The target was an SRPBCC domain-containing protein from a Myxococcales bacterium.

Target sequence: MEFAASTTISAHPDKVWEVLTDTERYPEWDPYCEKIEGQVALGNKIKAFSRLAPGRGFKVKVVELDSARRMTWRGGAPLGLFRGVRTFTLEHTADGTTAFTLREVFSGPMLKLVAKSLPDMSEAFEAFAAGLKQRCEGAA

Starting nanobody, numbered sequentially along the chain: QVQLQESGGGLVQPGGSLRLSCAASGDVSGIDDLGWYRQSPGKQRELVATIIINYGANHVYSVKGRFTISRENAKNAWYLQMNSLKPEDTGVYYCHAGIDLDGQSWGQGTQVTVSS

In silico complex, binder last:
């Protein structure tokens, strides 16, 4: 099961990266984010609170952090019964903009059961991409 | 660290019932999922039932309708109710906890024997 959204952002990947890794300010531009507890650093665990699941946190570990190019968050359990992998990808384009992709893949033998209770993240991912674009392009 | 201890195993006749208990001690705040596994002689350990606590809700799963997992938060314990037991249910039953995304803990196992 997969959700994805992408957009082209009229800003350098360094600027986009600065916004993406500032988890304290996510609620200012991501309309589905209540808050994020913790800071982005390789190996850190953070807890994301979404308006799609009020009052419940999604614990994830930052498993990849390649500055201005790629960041990956992994949720789930060590036996692989259910796993969510969220990837943020930045590609510097020839015209000086950033091609941004947000992608999440859910897997594991429990996926069919858990998926009945998972919210449809399509709208939230599109809103994330749009909010990130506005944040990075705004406020000259 | 989380330590797990099973209890409630034993010998039971076909058609009978058993309730297994798993008591957790130590730093239980990081438990992300919990469950029961079993191992029959000559086979690999297999999932019996689980509660996934993360990902927005509690997700309760059991591989057989005659087995029910439950949790008692006040006691840091979870249970496996096994009804209508059959000889093929014979094996060692282990409780398991997934801890803080990367860690896990296993109990020592409790023998369940279903025999006339």
């Amino acid at each position: 099961m997969e959700f994805a959204a992408s957009t082209t952002i009229s800003a350098h990947p360094d600027k986009v990266w600065e916004v993406l890794t500032d988890t304290e300010r996510y609620p200012e531009w991501d309309p589905y984010c209540e808050k994020i507890e913790g800071q982005v650093a390789l190996g850190n665990k953070i807890k994301a609170f979404s308006r799609l699941a009020p009052g419940r946190g999604f614990k994830v570990k930052v498993v990849e952090l390649d500055s201005a190019r790629r960041m990956t968050w992994r949720g789930g359990a060590p036996l692989g019964l259910f796993r969510g992998v969220r990837t943020f990808t930045l590609e510097h384009t020839a015209d000086g903009t950033t091609a941004f992709t947000l992608r999440e893949v859910f897997s594991g033998p429990m996926l069919k059961l858990v998926a009945k209770s998972l919210p449809d993240m399509s709208e939230a991912f599109e809103a994330f991409a749009a909010g990130l674009k506005q944040r990075c392009e705004g406020a000259a | 660290q989380v330590q797990l201890q099973e209890s409630g195993g034993g010998l039971v006749q076909p058609g009978g019932s058993l309730r297994l208990s798993c008591a957790a001690s130590g730093d239980v705040s990081g438990i992300d999922d919990l469950g029961w596994y079993r191992q029959s002689p000559g086979k690999q350990r297999e999932l019996v039932a689980t509660i996934i606590i993360n990902y927005g809700a509690n997700h309760v799963y059991s591989v057989k309708g005659r087995f029910t997992i439950s949790r008692e938060n006040a006691k840091n314990a979870w249970y496996l109710q096994m009804n209508s037991l059959k000889p093929e249910d014979t094996g060692v039953y282990y409780c398991h906890a997934g801890i803080d995304l990367d860690g896990q803990s296993w109990g020592q196992g409790t023998q369940v024997t279903v025999s006339s």

Nothing here was measured; every structure and outcome was a computed prediction.

The first step changed the binder's Ile52 to Leu, Ile53 to Arg and Asn58 to Ala in CDR2, and Gln104 to Asn in CDR3. The variant was predicted to bind more strongly than the starting nanobody, and all four edits were carried forward. Position 52 moved from the target's Met110 to Ala77, while framework Leu47 picked up Met110. Arg53 found no stable partner, Ala58 and Asn104 only grazed the target, and the binder's Tyr55 lost some packing. These mixed changes did not single out a cause.

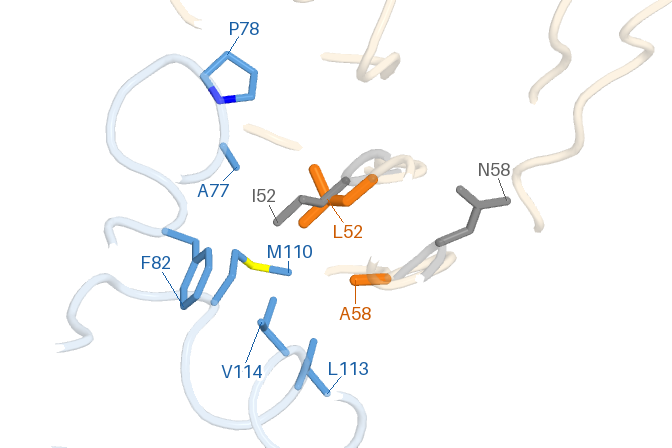
Ile52 to Leu and Asn58 to Ala, with old side chains gray, new ones orange, and target residues including Ala77, Met110 and Leu113 blue. Dashes in these pictures mark polar contacts in a single prediction; the text goes by what most predictions agree on, which may be fewer bonds.

Step two tried Leu52 to Phe, Asn54 to Gly, Leu101 to Val and Asp102 to Tyr. With these edits made, the best design so far remained the better predicted binder by a wide margin. Asp102 had formed salt bridges with the target's Lys45 and Lys61, which a neutral tyrosine could not replace. That was a plausible cost, though the variant could not be placed reliably on the target.

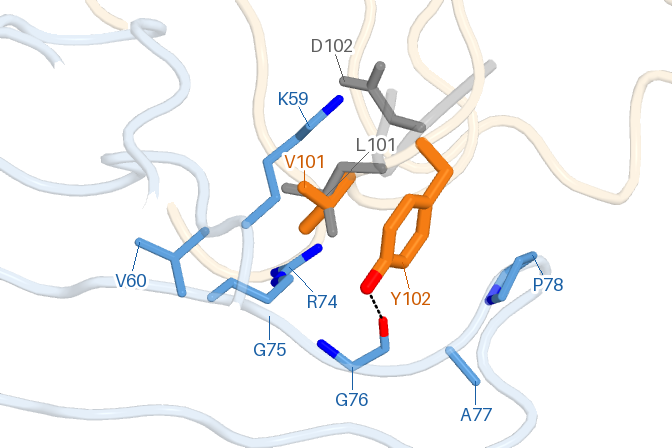
Leu101 to Val and Asp102 to Tyr, with target Lys59, Val60 and Arg74.

Step three combined Leu52 to Thr, Gly98 to Trp, Asp100 to Glu and Asp102 to Tyr. The variant was expected to lose a great deal of affinity. Its binding geometry was uncertain, but it had altered both CDR3 acids facing the target's Lys45, Lys59 and Lys61, lengthening one and removing the other's charge.

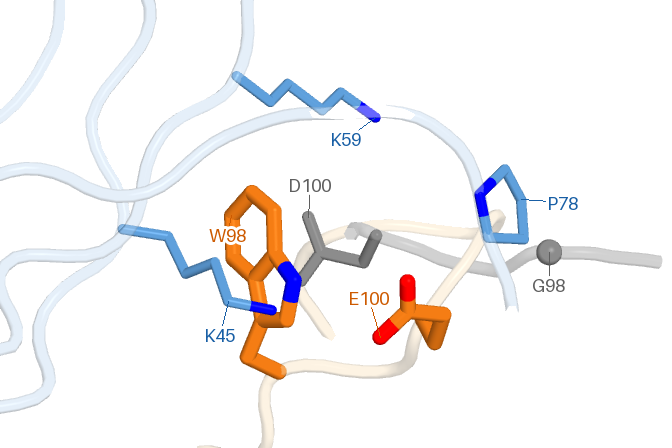
Asp100 to Glu and Gly98 to Trp, with target Lys45, Lys59 and Pro78.

Step four stayed within CDR3: Gly98 to Asn, Asp100 to Pro, Leu101 to Phe and Asn104 to Tyr. Computed affinity came out far behind the best design so far. Asp100 had made salt bridges to the target's Lys45 and Lys59, plus a backbone hydrogen bond to Lys45. No dependable pose emerged, but proline, which lacks the charge and constrains the backbone, may have upset that arrangement.

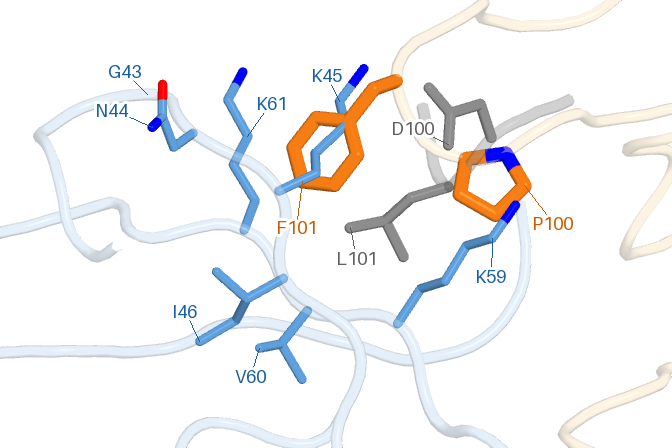
Leu101 to Phe and Asp100 to Pro, overlaid on the earlier pose, with target Lys45, Lys59 and Lys61.

Step five brought Asn54 to His, Tyr55 to Asp, Leu101 to Met and Asp102 to Tyr. This was probably a much weaker binder, according to the prediction. Tyr55 in CDR2 had rested against the target's Phe58, Phe82 and Val114. Burying an acid among such hydrophobic residues is usually costly, although the new contacts were too uncertain to read.

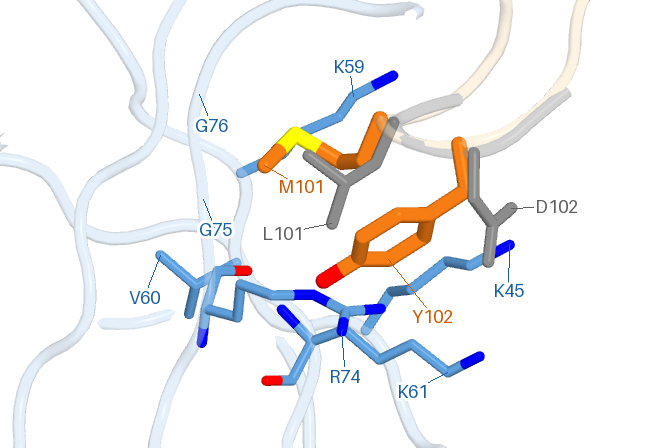
Leu101 to Met and Asp102 to Tyr, overlaid on the earlier pose, with target Lys45, Val60 and Lys61.

In step six the edits were Thr50 to His, Ala58 to Phe, Leu101 to Glu and Asp102 to Ile. The prediction was that they weakened binding severely. Leu101 had lain against the target's Lys59, Val60 and Lys61, with Asp102 supplying charge next door. Reversing that order of greasy and acidic side chains may have suited neither position, though no clear pose confirmed it.

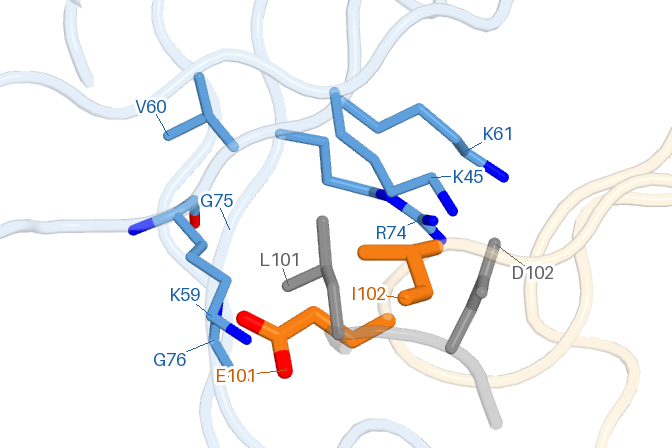
Leu101 to Glu and Asp102 to Ile, with target Lys45, Lys59, Val60 and Lys61.

Step seven touched all three loops with Asp33 to Tyr, Asn54 to Thr, Leu101 to Tyr and Asn104 to Asp. The variant was expected to show much weaker binding than the best design so far. Its placement was unresolved. The new rings may have been too bulky where Asp33 had met the target's Pro78 and Leu101 its Val60.

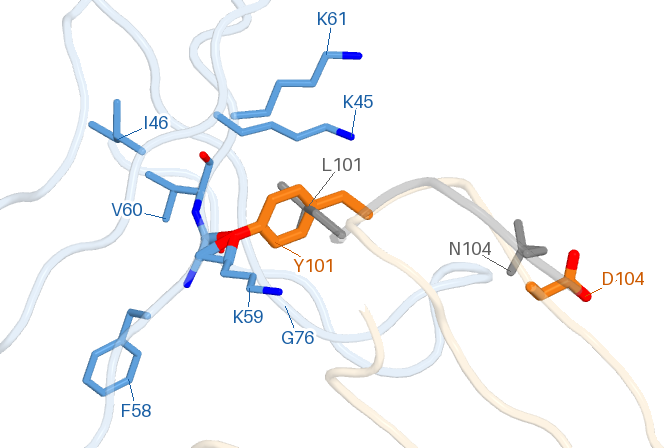
Leu101 to Tyr and Asn104 to Asp, with target Lys59, Val60 and Lys61.

Step eight changed Asp32 to Gly and Asp33 to Glu in CDR1, along with Asn54 to Asp and Tyr55 to Arg. These edits left the best design so far well ahead as a modelled binder. Asp54 gained a salt bridge to the target's Arg56, but Gly32 gave up the one to Lys59. Arg55 kept the target's Val114 and hydrogen-bonded to Ser117, yet lost Phe58 and Phe82 and brought positive charge near Arg56. The new polar contacts apparently could not cover those costs.

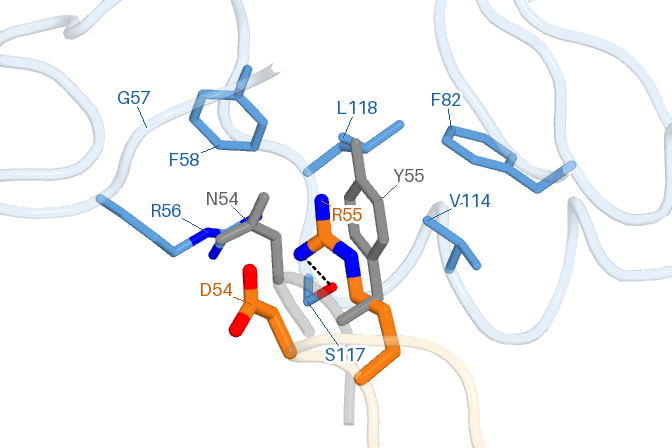
Tyr55 to Arg and Asn54 to Asp, with target Arg56, Phe58, Phe82 and Ser117.

Step nine tried Asn54 to Lys, Asp100 to Ser, Leu101 to Tyr and Asn104 to Gln. The variant was predicted to suffer a large drop in affinity. There was no trustworthy pose, but charge offered a likely reason: the edits put a lysine where Asn54 had touched the target's Arg56, and took an acid away from its Lys45 and Lys59.

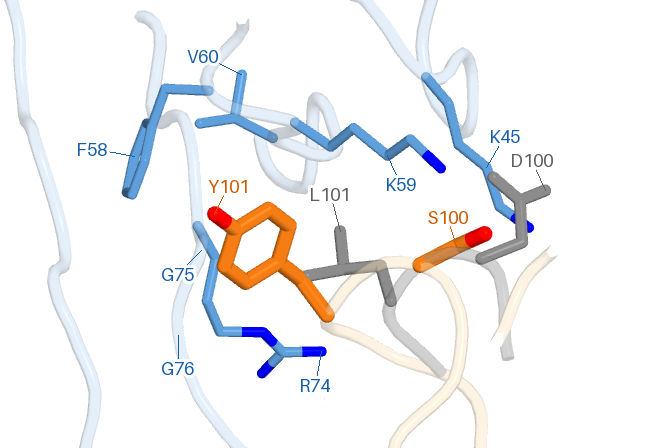
Leu101 to Tyr and Asp100 to Ser, with target Lys45, Lys59 and Val60.

Step ten combined Gly30 to Ala, Asn54 to Pro, Leu101 to Phe and Asp102 to Gln. Set against the best design so far, its computed affinity fell far short. Asn54 had hydrogen-bonded to the target's Arg56 and Gly57, and proline may have distorted that part of CDR2. Glutamine also removed the charge at 102. The model did not settle on a binding mode.

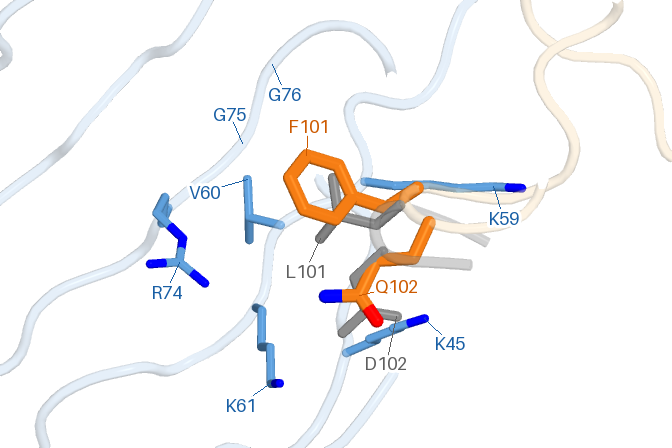
Leu101 to Phe and Asp102 to Gln, with target Lys45, Val60 and Lys61.

Step eleven changed Leu52 to Ile, Ala58 to Phe, Asp100 to Asn and Asp102 to Glu. Versus the best design so far, this was predicted to be the weaker binder. Phe58 reached the target's Met110, Leu113 and Val114, and Glu102 kept the lysine salt bridges while adding one to Arg74. However, Asn100 retained only a hydrogen bond to the target's Lys59, and Ile52 let go of Ala77. Losing the charge at 100 may have outweighed the gains.

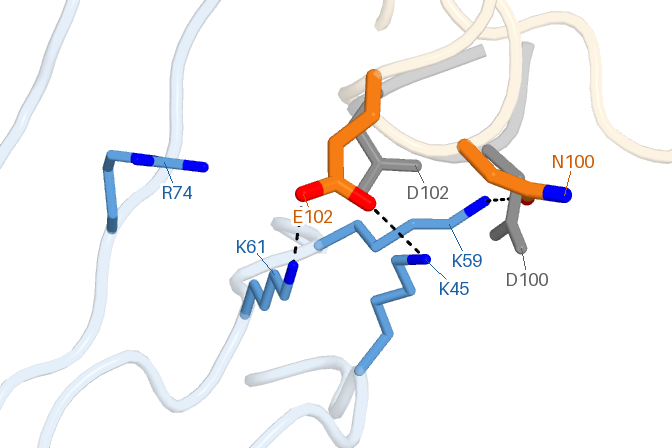
Asp102 to Glu and Asp100 to Asn, with target Lys45, Lys59, Lys61 and Arg74.

Step twelve brought Asn54 to Asp, Tyr55 to Asn, His59 to Tyr and His96 to Phe. The calculation suggested that they greatly weakened binding. The complex was too uncertain to inspect, but a small polar asparagine seemed a poor substitute for Tyr55's ring against the target's Phe58 and Phe82.

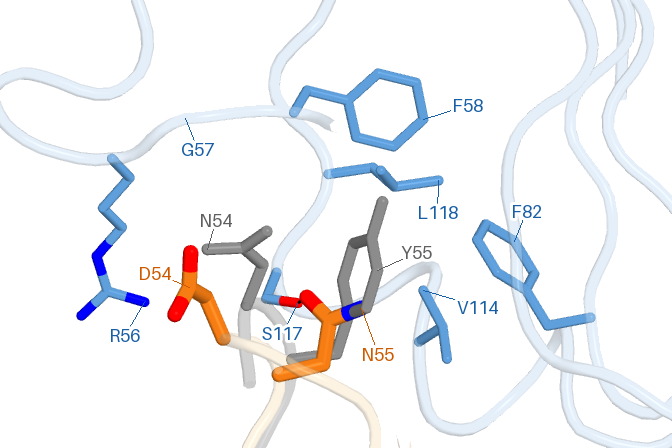
Asn54 to Asp and Tyr55 to Asn, with target Arg56, Phe58 and Phe82.

In step thirteen the edits were Asp33 to Ile, Tyr55 to Asp, Gly98 to Ser and Asn104 to Glu. Much weaker binding was expected than for the best design so far. Gly98 and Asn104 had only brushed the target around Pro78, so suspicion fell mainly on the loss of Tyr55's hydrophobic contacts, without a reliable structure to check.

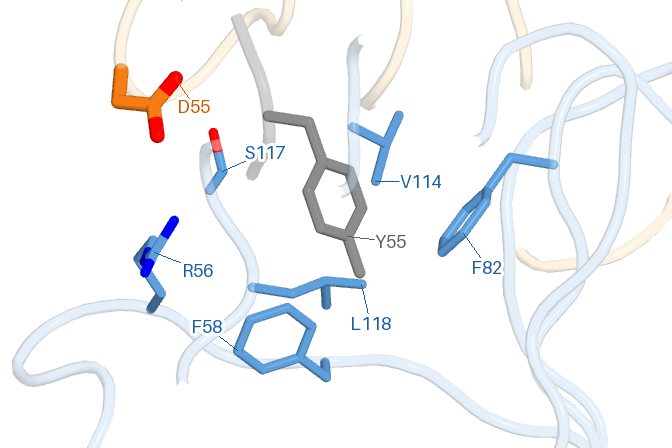
Tyr55 to Asp, overlaid on the earlier pose, with target Phe58, Phe82 and Val114.

Step fourteen tried Gly30 to Ser, Leu52 to Asp, Asn54 to Met and Leu101 to Lys. With these in place, the best design so far was still much the better predicted binder. The variant's position was unclear, but both leucines had become charged: one beside the target's nonpolar Ala77, the other beside Lys59 and Lys61, which would probably repel it.

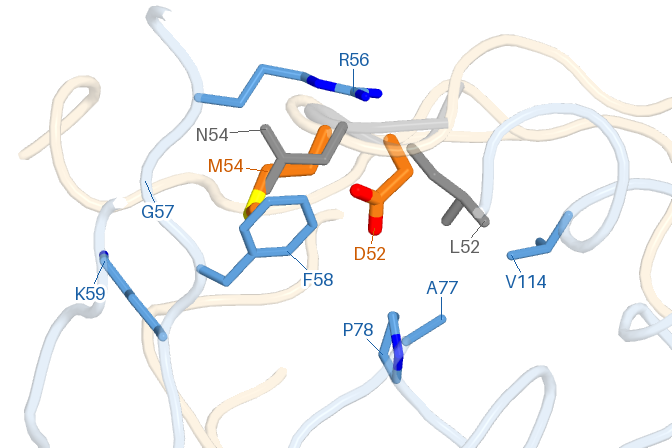
Asn54 to Met and Leu52 to Asp, overlaid on the earlier pose, with target Arg56, Phe58 and Ala77.

Step fifteen combined Leu52 to Phe, His96 to Gln, Asp100 to Ser and Leu101 to Gly. The variant lost substantial affinity in the prediction. No convincing complex was found. Serine could not keep Asp100's salt bridges, and glycine had no side chain to lay against the target's Lys59 to Lys61 strand, so CDR3 plausibly lost its footing.

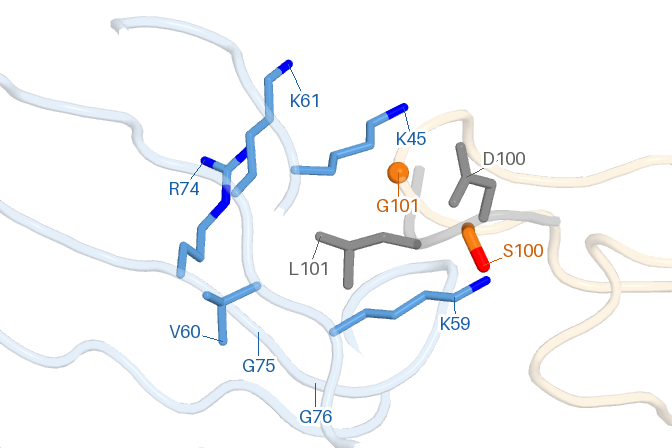
Leu101 to Gly and Asp100 to Ser, overlaid on the earlier pose, with target Lys45, Lys59 and Val60.

Step sixteen changed Leu52 to Asp, Asn54 to Gly, Asp100 to Glu and Leu101 to Phe. Its modelled affinity trailed the best design so far by a long way. Keeping an acid at 100 was not enough here. Charge beside the target's Ala77, a looser CDR2 or a rigid ring at 101 could each have contributed, and the uncertain pose could not distinguish them.

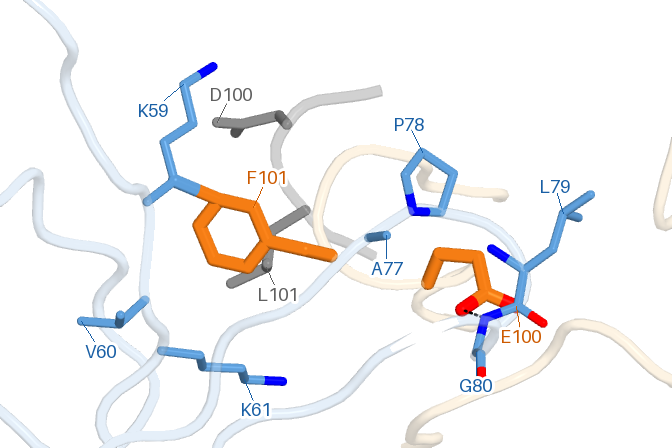
Leu101 to Phe and Asp100 to Glu, with target Lys59, Val60, Ala77 and Pro78.

Step seventeen made four edits in CDR3: Gly98 to Trp, Leu101 to Met, Asp102 to Glu and Gly103 to Glu. Versus the best design so far, the variant was predicted to be the stronger binder, and all four were kept. Trp98 lay against the target's Ala77 and Pro78, where glycine had hardly reached. Flexible Met101 fitted along the target's Lys45, Lys59 and Val60, and Glu102 preserved the salt bridges to Lys45 and Lys61. Glu103 had no consistent partner.

Added packing with the acids retained was a reasonable explanation, though no edit was isolated. Trp98 and Met101 had each appeared in a poorly performing variant, both times alongside Asp102 to Tyr.

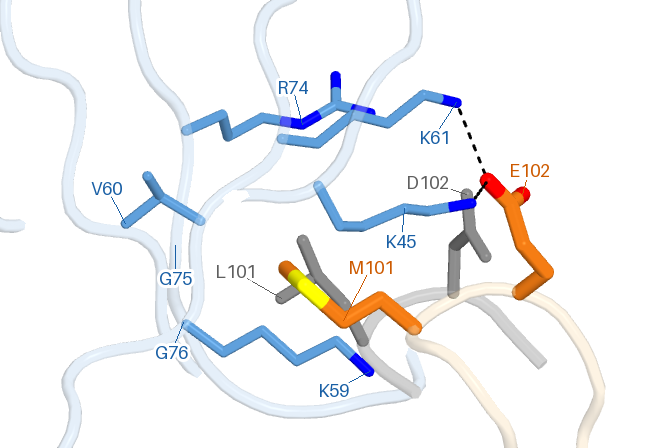
Leu101 to Met and Asp102 to Glu, with target Lys45, Lys59, Val60 and Lys61.

Step eighteen tried Asp33 to Ser, Leu52 to Ile, Ala58 to Tyr and Ile99 to Val. The prediction was that they left binding about unchanged, and they were not adopted. Tyr58 contacted the target's Met110, Leu113 and Val114 and hydrogen-bonded to Ser117, while Ser33 loosened its contact with Pro78. As with Phe58 in step eleven, extra contact with this helix came without a net gain.

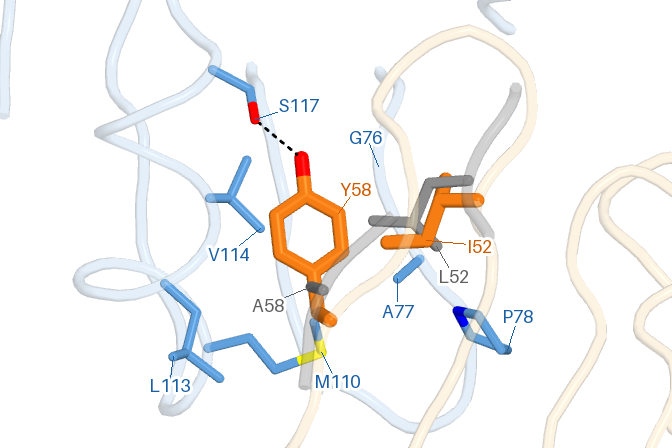
Ala58 to Tyr and Leu52 to Ile, with target Ala77, Met110, Leu113 and Ser117.

The best design overall came from step seventeen and carried its edits plus those of step one. It was predicted to bind far better than the starting nanobody, with moderate confidence in the modelled interface.

Final sequence: QVQLQESGGGLVQPGGSLRLSCAASGDVSGIDDLGWYRQSPGKQRELVATILRNYGAAHVYSVKGRFTISRENAKNAWYLQMNSLKPEDTGVYYCHAWIDMEENSWGQGTQVTVSS

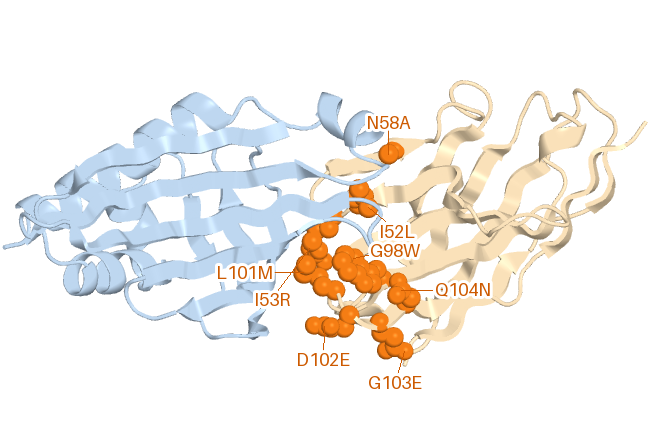
The final complex, with the target pale blue, the binder pale orange and side chains that differ from the start as orange spheres.

For this target, the predictions favored acids at binder positions 32, 100 and 102, facing the target's Lys45, Lys59 and Lys61, with nonaromatic, hydrophobic Leu or Met at 101. In CDR2 they favored Asn54 for hydrogen bonding and Tyr55 against the target's Phe58, Phe82 and Val114. The target's Ala77 to Leu81 loop suited nonpolar and aromatic partners, supplied by the binder's Leu52 and Trp98 and its framework Tyr37 and Trp106.

The predictions went against every variant that replaced Asn54, Tyr55 or Asp100, removed the acid at 102, or put an aromatic, charged or small residue at 101. Because edits always came in groups, these were trends across variants. Together they favored keeping the salt bridges and the aromatic anchor, then adding packing around them.